Reshaping a nanobody against a CZB domain

The target, a CZB domain-containing protein from Campylobacterales: MSLAKLDHIIWKVNTYLSVIEGKEVFNFVDYHNCRLGKWYYEGDGKRGFSKVLSYKDLETPHSDVHNATKLIFDVLKSSPEDIKEIEKHLIAMEESSKKVFEVLDKILQEKDETLN

The starting binder, a nanobody numbered sequentially along its chain: QVKLEESGGGSVQTGGSLRLTCAASGRTSSIYVVGWFRQAPGKEREFVSGIAWDGDVAGYADSVKGRFTISRDNAKNTVDLQMNSLKPEDTAIYYCAALVLNSGGKISSVANYWGQGTQVTVSS

The two are predicted to dock like this:
């Protein structure tokens, strides 16, 4: 669980660093192929948490974070001076990111309640 | 407003080490990330390393991974870049930059602030 949150934070940091540089500073990957996505679909997340009630709720906000980064990269390539469009997508990324953290916390809480 | 000032640049021989410091002042609580960037003569500016203001999460360009370490000191409002095993291709002006977000509960603006730069020269 802590590694899933760390991987998500790394993604956001790299998105913000790309905004500072004015171009991609890391290679975009879709939400299945990032470390959190692999944890969810193939790894310890699926094995340890897939039966927790809120587990399935992670997919949409996680996908939305990646989509916001993709849109930011598109703006940086085509219209890097469009600060308002970049701000719009960063706001969307942060709103979806809050949901990712809320769902991860709820998954952990529900796992703890199951073990008690 | 955020102001950034780099220090620690200089000349070293190949294999040497330098430590750069980025000192932030002003409304530093609004800083979200700080990055180090560099520009060699005749080349585009490139990303070197970055770190979250609130945590220990850091990223590195492939060309410096394993040689450079970024760190943050909240008490001093500084971000340091420890550069080891320096090579002539590391010669550049190094800039720190901060991304600032409004901290009032919702993001309403994004601003970048840049330092003046510090020269790093690595001789053969």
């Amino acid at each position: 669980m802590s590694l899933a949150k760390l991987d998500h934070i790394i993604w956001k940091v790299n998105t913000y660093l790309s905004v500072i540089e004015g171009k991609e500073v890391f290679n975009f990957v879709d939400y299945h192929n990032c470390r959190l996505g692999k944890w969810y679909y193939e790894g310890d997340g699926k094995r340890g948490f897939s039966k927790v009630l809120s587990y399935k709720d992670l997919e949409t906000p996680h996908s939305d974070v990646h989509n916001a980064t993709k849109l930011i990269f598109d703006v940086l390539k085509s219209s890097p001076e469009d600060i308002k469009e970049i701000e719009k997508h960063l706001i969307a990324m942060e709103e979806s990111s809050k949901k990712v953290f809320e769902v991860l916390d709820k998954i952990l809480q529900e796992k703890d309640e199951t073990l008690n | 407003q955020v102001k950034l000032e780099e220090s620690g640049g200089g000349s070293v021989q190949t294999g040497g080490s330098l430590r750069l410091t980025c000192a932030a002042s002003g409304r530093t609580s609004s800083i979200y990330v700080v990055g180090w960037f560099r520009q060699a003569p005749g080349k585009e500016r490139e990303f070197v390393s970055g770190i979250a203001w609130d945590g220990d999460v850091a990223g590195y360009a492939d060309s410096v991974k394993g040689r450079f370490t970024i760190s943050r000191d909240n008490a001093k409002n500084t971000v340091d870049l420890q550069m080891n095993s320096l090579k002539p291709e590391d010669t550049a002006i190094y800039y720190c930059a901060a991304l600032v977000l409004n901290s009032g509960g919702k993001i309403s603006s994004v601003a970048n602030y840049w330092g003046q730069g510090t020269q790093v020269t690595v001789s053969s």

The site is mostly helical. One stretch of the target presents Val13, Tyr16, Leu17, Val19, Ile20 and Glu21, and another presents Glu87, Leu90, Ile91 and Glu94. Every structure and outcome here is computed, and none has been tested experimentally. Each trial is compared with the parent, the best design so far. Changes are always in the binder, and the residues they contact belong to the target.

Trial 1. In CDR1, Tyr32 rests against Tyr16 and hydrogen-bonds to Lys12 and Glu94. Which direction does binding move with Tyr32Phe?

Prediction: Downward, with no reliable placement of the binder. A ring stripped of its hydroxyl may sit poorly beside these charged residues.

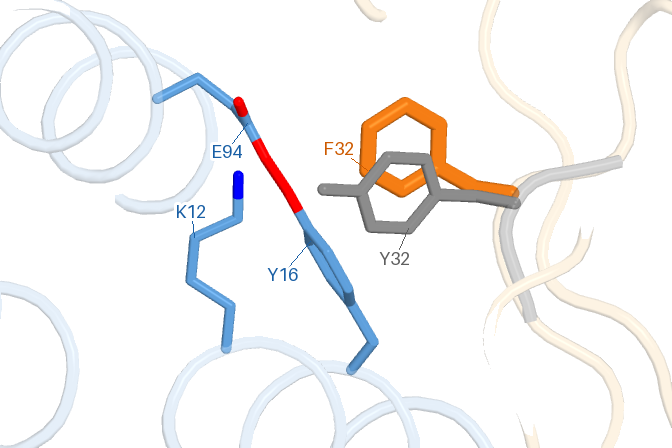
Tyr32Phe near Lys12, Tyr16 and Glu94, with the old side chain gray, the new one orange and target residues blue. The close-ups each come from a single predicted structure, whose polar contacts are dashed; a bond that most other predictions lack is treated as absent in the text.

Trial 2. In CDR3, Leu99 covers Tyr16, Val19 and Ile20, Leu101 meets Tyr16, and Ser108 and Ser109 graze Glu87. Does combining Leu99Tyr, Leu101Phe, Ser108Thr and Ser109Arg weaken or strengthen the association?

Prediction: It weakens it, and the binder's position becomes uncertain. The aromatic rings may crowd Tyr16, but no single change can be blamed.

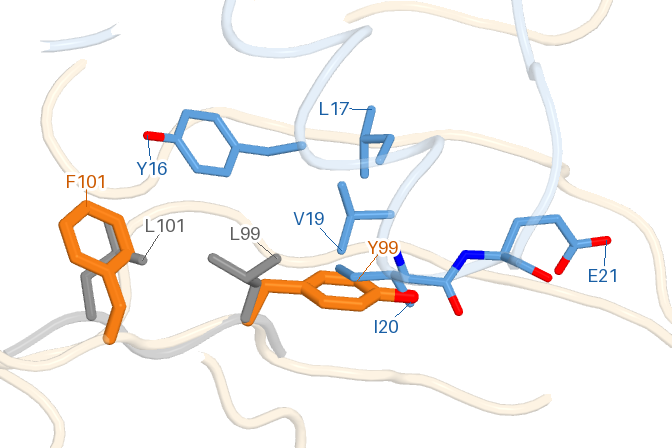
Leu99Tyr and Leu101Phe, laid onto the parent's pose, near Tyr16, Val19 and Ile20.

Trial 3. Gly35 in CDR1 lies just within reach of Leu17. Would Gly35Ile hurt the binder's grip?

Prediction: Yes, it would weaken binding, leaving no dependable pose. Glycine probably leaves room for Leu17 that a branched side chain takes away.

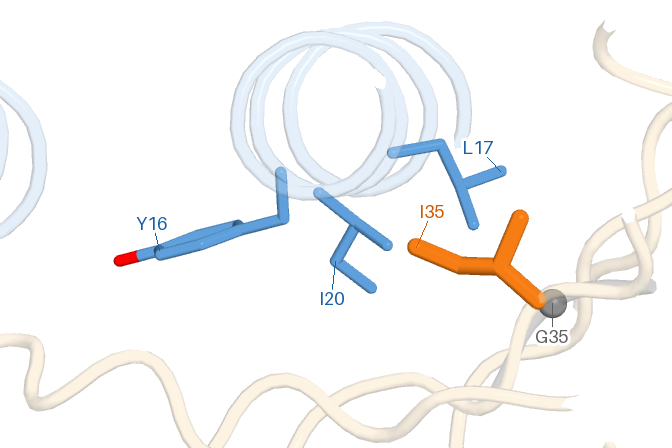
Gly35Ile, laid onto the parent's pose, near Tyr16, Leu17 and Ile20.

Trial 4. Val110 in CDR3 lies against Glu87 and Leu90, and its backbone hydrogen-bonds to Glu87. Does the Val110Ile variant lose affinity?

Prediction: No, affinity is about preserved. Isoleucine keeps the same contacts, so its extra carbon seems to add little. Binder Ile107 reaches Leu90, while Leu101 leaves Tyr16. The parent stays.

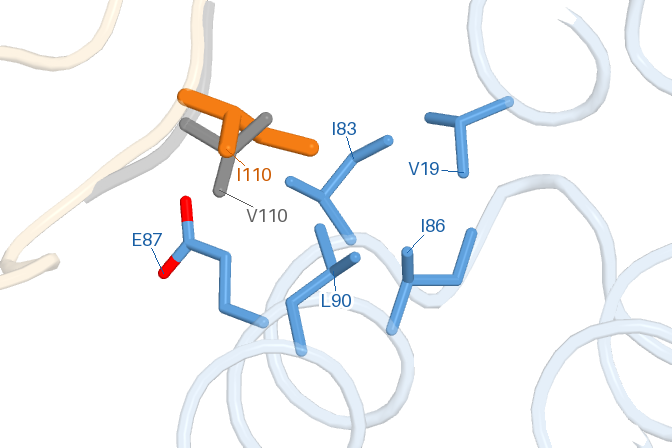
Val110Ile near Ile86, Glu87 and Leu90.

Trial 5. Gly50 in CDR2 brushes Leu17. Hypothetically, would Gly50Met make binding worse or better?

Prediction: Worse, and the complex cannot be modelled with confidence. Even flexible methionine may be too bulky this close to Leu17.

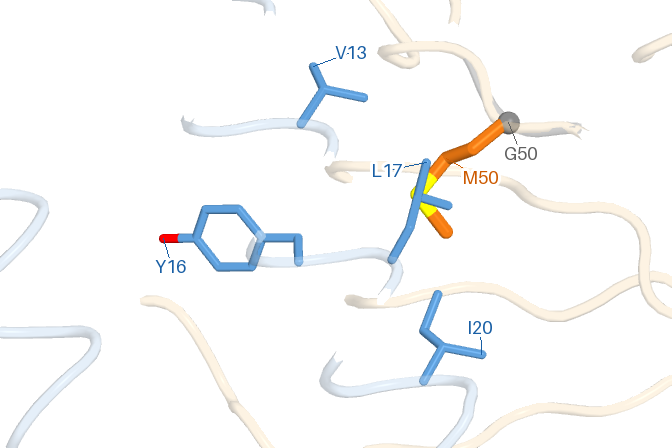
Gly50Met, laid onto the parent's pose, near Val13, Leu17 and Ile20.

Trial 6. Ala97, at the base of CDR3, makes slight contact with Ile20. Which direction does binding move with Ala97Gln?

Prediction: Downward, with no trustworthy pose. A longer, polar side chain plausibly fits badly beside hydrophobic Ile20.

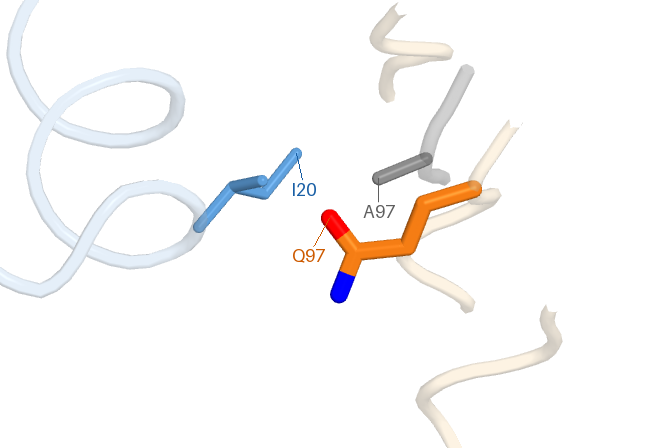
Ala97Gln near Ile20.

Trial 7. Neighbouring Ala98 also skims Ile20. Does Ala98Leu weaken or strengthen the association?

Prediction: It weakens it, and the placement is unclear. Leucine suits Ile20 chemically, so the likelier problem is size, at the interface or within the binder's fold.

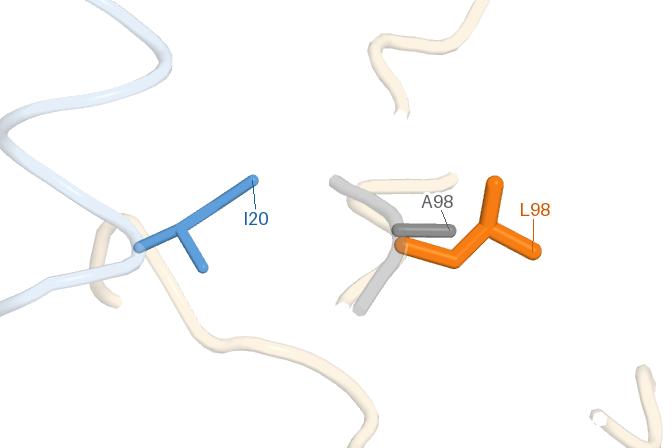
Ala98Leu, laid onto the parent's pose, near Ile20.

Trial 8. Ile107 in CDR3 leans on Ile91 and Glu94. Would Ile107Thr hurt the binder's grip?

Prediction: No, binding should hold roughly steady. Threonine makes no lasting contact, suggesting that isoleucine's packing is dispensable. Binder Val57 trades Val13 for Leu6, Tyr32 loses its bond to Glu94, and Leu99 leaves Val19. The change is not kept.

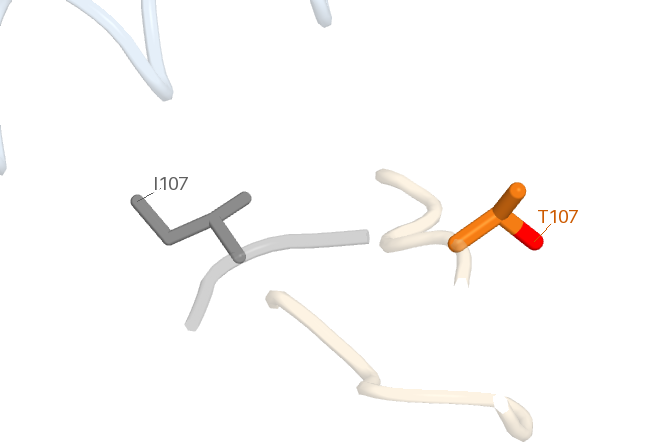
Ile107Thr, with the parent laid onto the new pose and no target residue close enough to draw.

Trial 9. Ala97 borders Ile20, and Leu99 spans Tyr16, Val19 and Ile20. Does a variant with Ala97Lys and Leu99Ile lose affinity?

Prediction: Yes, affinity is lost, along with any convincing pose. Lysine may crowd position 97 as glutamine seemed to, though isoleucine's different branching could also matter.

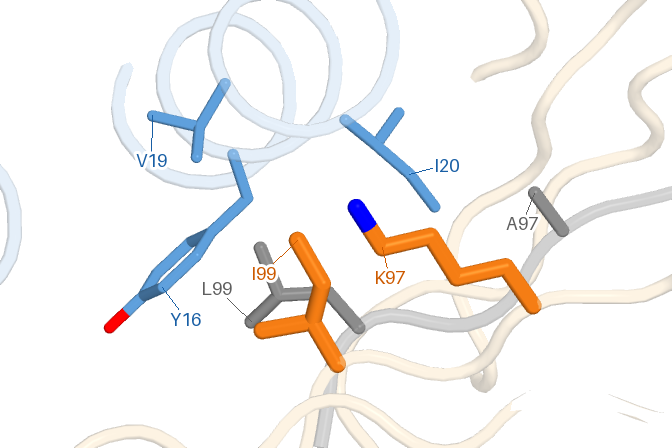
Leu99Ile and Ala97Lys near Tyr16, Val19 and Ile20.

Trial 10. Tyr32 contacts Tyr16 and hydrogen-bonds to Lys12 and Glu94. Hypothetically, would Tyr32Lys make binding worse or better?

Prediction: Better, and this becomes the parent. Lysine still lies along Tyr16 but makes neither hydrogen bond, so those bonds appear inessential. Binder Leu101 shifts from Tyr16 to Glu94, Ser108 replaces Ile107 against Ile91, Ser109 gains a backbone hydrogen bond to Glu87, and Val57 leaves Val13. Removing the rigid ring may let CDR3 settle differently.

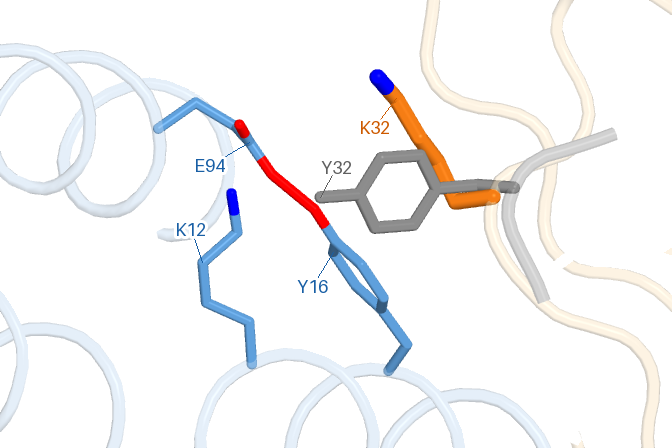
Tyr32Lys near Lys12, Tyr16 and Glu94.

Trial 11. Gly35 sits close to Leu17, and Val57 in CDR2 nestles against Ile9 and Ile10. Which direction does binding move with Gly35Gln and Val57Ala?

Prediction: Sharply downward, with no reliable pose. Glutamine may crowd Leu17 while alanine gives up hydrophobic contact, but their effects cannot be separated.

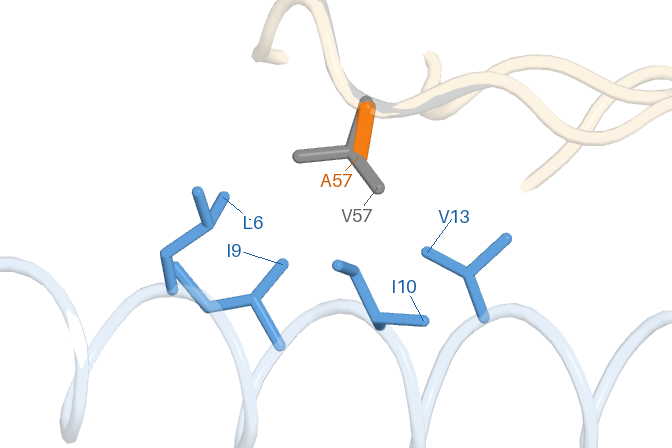
Val57Ala, laid onto the parent's pose, near Leu6, Ile9, Ile10 and Val13.

Trial 12. Ser109 hydrogen-bonds to Glu87 through its backbone, and Asn112 in CDR3 touches Ile20. Does pairing Ser109Arg with Asn112Ile weaken or strengthen the association?

Prediction: It strengthens it, and both changes carry forward. Ile112 covers Val19 as well as Ile20, whereas Arg109 only grazes Glu87. Binder Val33 gains Val13, and Leu101 loses Glu94. Replacing an amide with hydrocarbon on a nonpolar patch is a plausible cause, though neither change is tested alone.

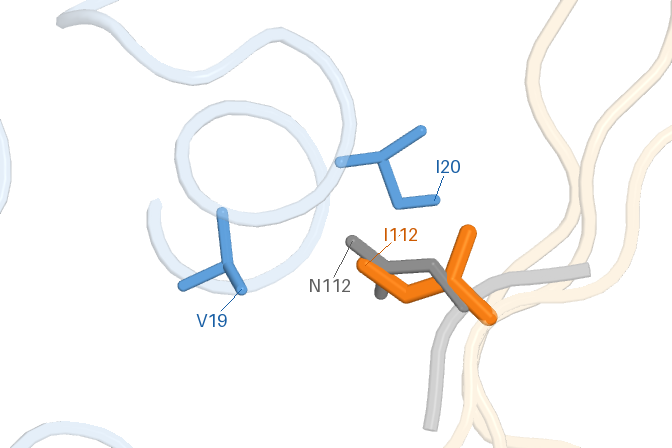
Asn112Ile near Val19 and Ile20.

Trial 13. Lys32 lies along Tyr16. Would Lys32Leu hurt the binder's grip?

Prediction: No, binding should stay about level, and the parent is retained. Leucine also meets Tyr16, although binder Val33 loses Val13. An aliphatic contact, more than a positive charge, seems to be what serves here.

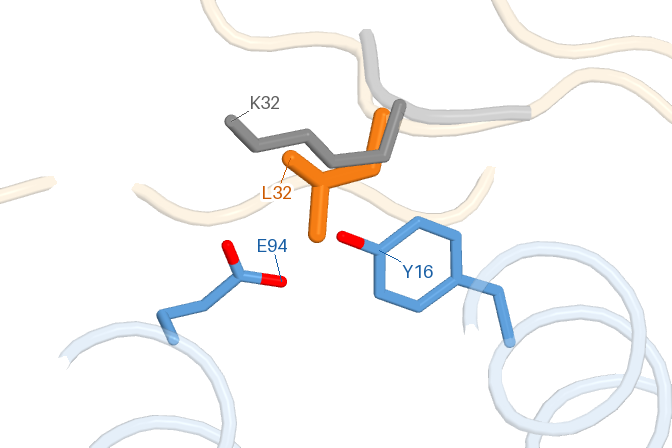
Lys32Leu near Tyr16 and Glu94.

Trial 14. Leu99 covers Tyr16, Val19 and Ile20. Lighter contacts link Ala98 to Ile20, Arg109 to Glu87, and Leu101 to Tyr16, Leu90, Ile91 and Glu94. Does a variant with Ala98Lys, Leu99Ser, Leu101Glu and Arg109Tyr lose affinity?

Prediction: Yes, a great deal is lost, and no credible pose emerges. Serine would uncover the hydrophobic patch, glutamate could repel Glu94, and lysine may not fit. Any of these could contribute.

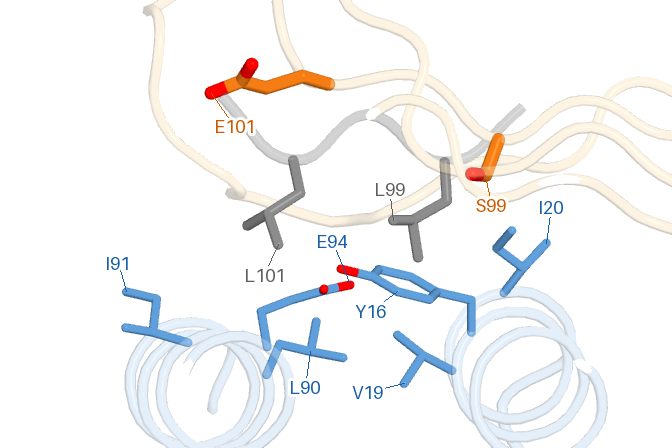
Leu99Ser and Leu101Glu near Tyr16, Val19, Ile20, Leu90 and Glu94.

Trial 15. Val110 meets Glu87 and Leu90, while Asp54 in CDR2 and Asn102 and Ala111 in CDR3 have no stable target contact. Hypothetically, would Asp54Ser, Asn102Arg, Val110Leu and Ala111Tyr together make binding worse or better?

Prediction: Better, giving a new parent. Leu110 keeps valine's contacts and backbone bond and extends to Ile86, while the other new residues stay clear of the target. Binder Leu101 gains Leu90, and Ile107 forms a backbone hydrogen bond to Lys84. Leucine's shape may reach where isoleucine's did not, but the accompanying changes could help indirectly.

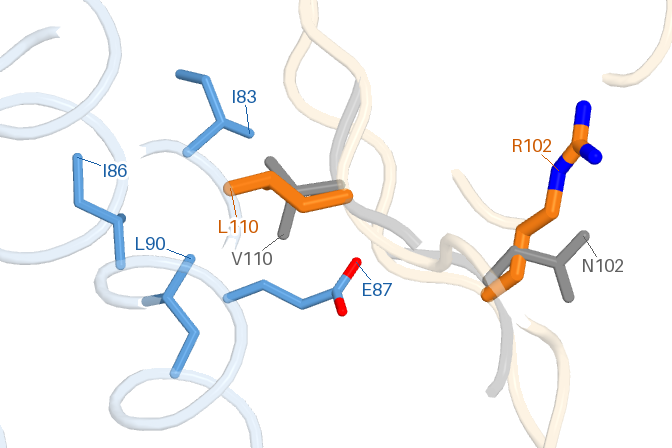
Val110Leu and Asn102Arg, shown with Ile83, Ile86, Glu87 and Leu90.

Trial 16. Ala52 in CDR2 brushes Val13. Arg109 now rests on Glu87 and Ile91, with a backbone bond to Glu87. Leu110 contacts Ile86, Glu87 and Leu90, and Ile112 covers Val19 and Ile20. Which direction does binding move with Ala52Leu, Arg109Ser, Leu110Val and Ile112Ser?

Prediction: Steeply downward. Leu52 presses against Val13, but Ser109 only skims Glu87, Val110 misses Ile86, and Ser112 hardly reaches Ile20. Binder Val33 loses Val13, Leu101 loses Leu90, and Phe47 loses a backbone hydrogen bond to Glu21. Shrinking the CDR3 side chains probably costs packing, though Leu52 could share the blame.

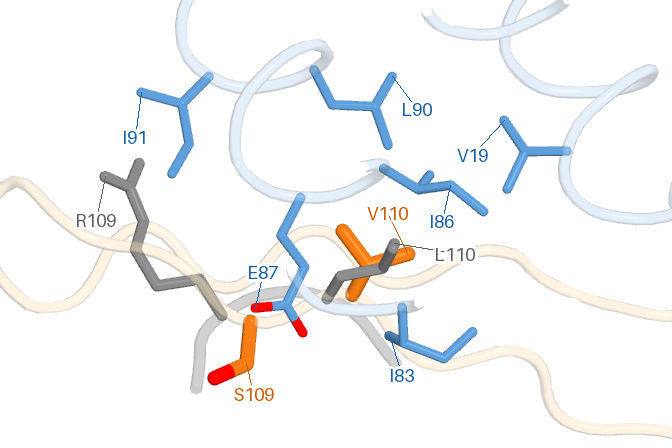
Leu110Val and Arg109Ser near Ile86, Glu87, Leu90 and Ile91.

The best design overall comes from trial 15 and carries Tyr32Lys, Asp54Ser, Asn102Arg, Ser109Arg, Val110Leu, Ala111Tyr and Asn112Ile. It is predicted to bind far better than the start, with moderate confidence in the modelled interface.

Its sequence: QVKLEESGGGSVQTGGSLRLTCAASGRTSSIKVVGWFRQAPGKEREFVSGIAWSGDVAGYADSVKGRFTISRDNAKNTVDLQMNSLKPEDTAIYYCAALVLRSGGKISRLYIYWGQGTQVTVSS

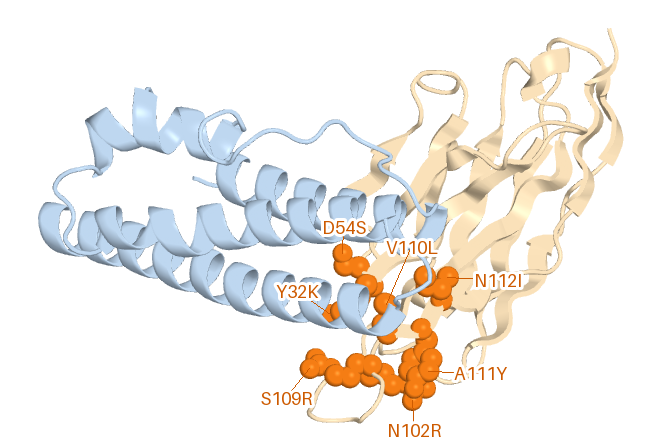
The final complex, with the target pale blue, the binder pale orange and side chains that differ from the start as orange spheres.

The predictions favor hydrophobic cover for the target's Tyr16, Val19 and Ile20, supplied by binder Leu99 and Ile112, with lysine or leucine at position 32. On the other helical stretch, they favor designs with Leu110 reaching Ile86 and Leu90, and with positions 109 and 110 hydrogen-bonding to Glu87 through the backbone. The side chain at 107 seems to matter less.

The best model also uses binder Val33 and Phe47 on Leu17, Phe37 and Trp114 on Ile20, Val57 on Ile9 and Ile10, and a salt bridge from Arg45 to Glu21, though none is tested alone. The predictions argue against phenylalanine at 32 and against enlarging Gly35, Gly50, Ala97 or Ala98, whose small size probably leaves room for Leu17 and Ile20. They also disfavor every variant that replaces Leu99, although each includes other changes.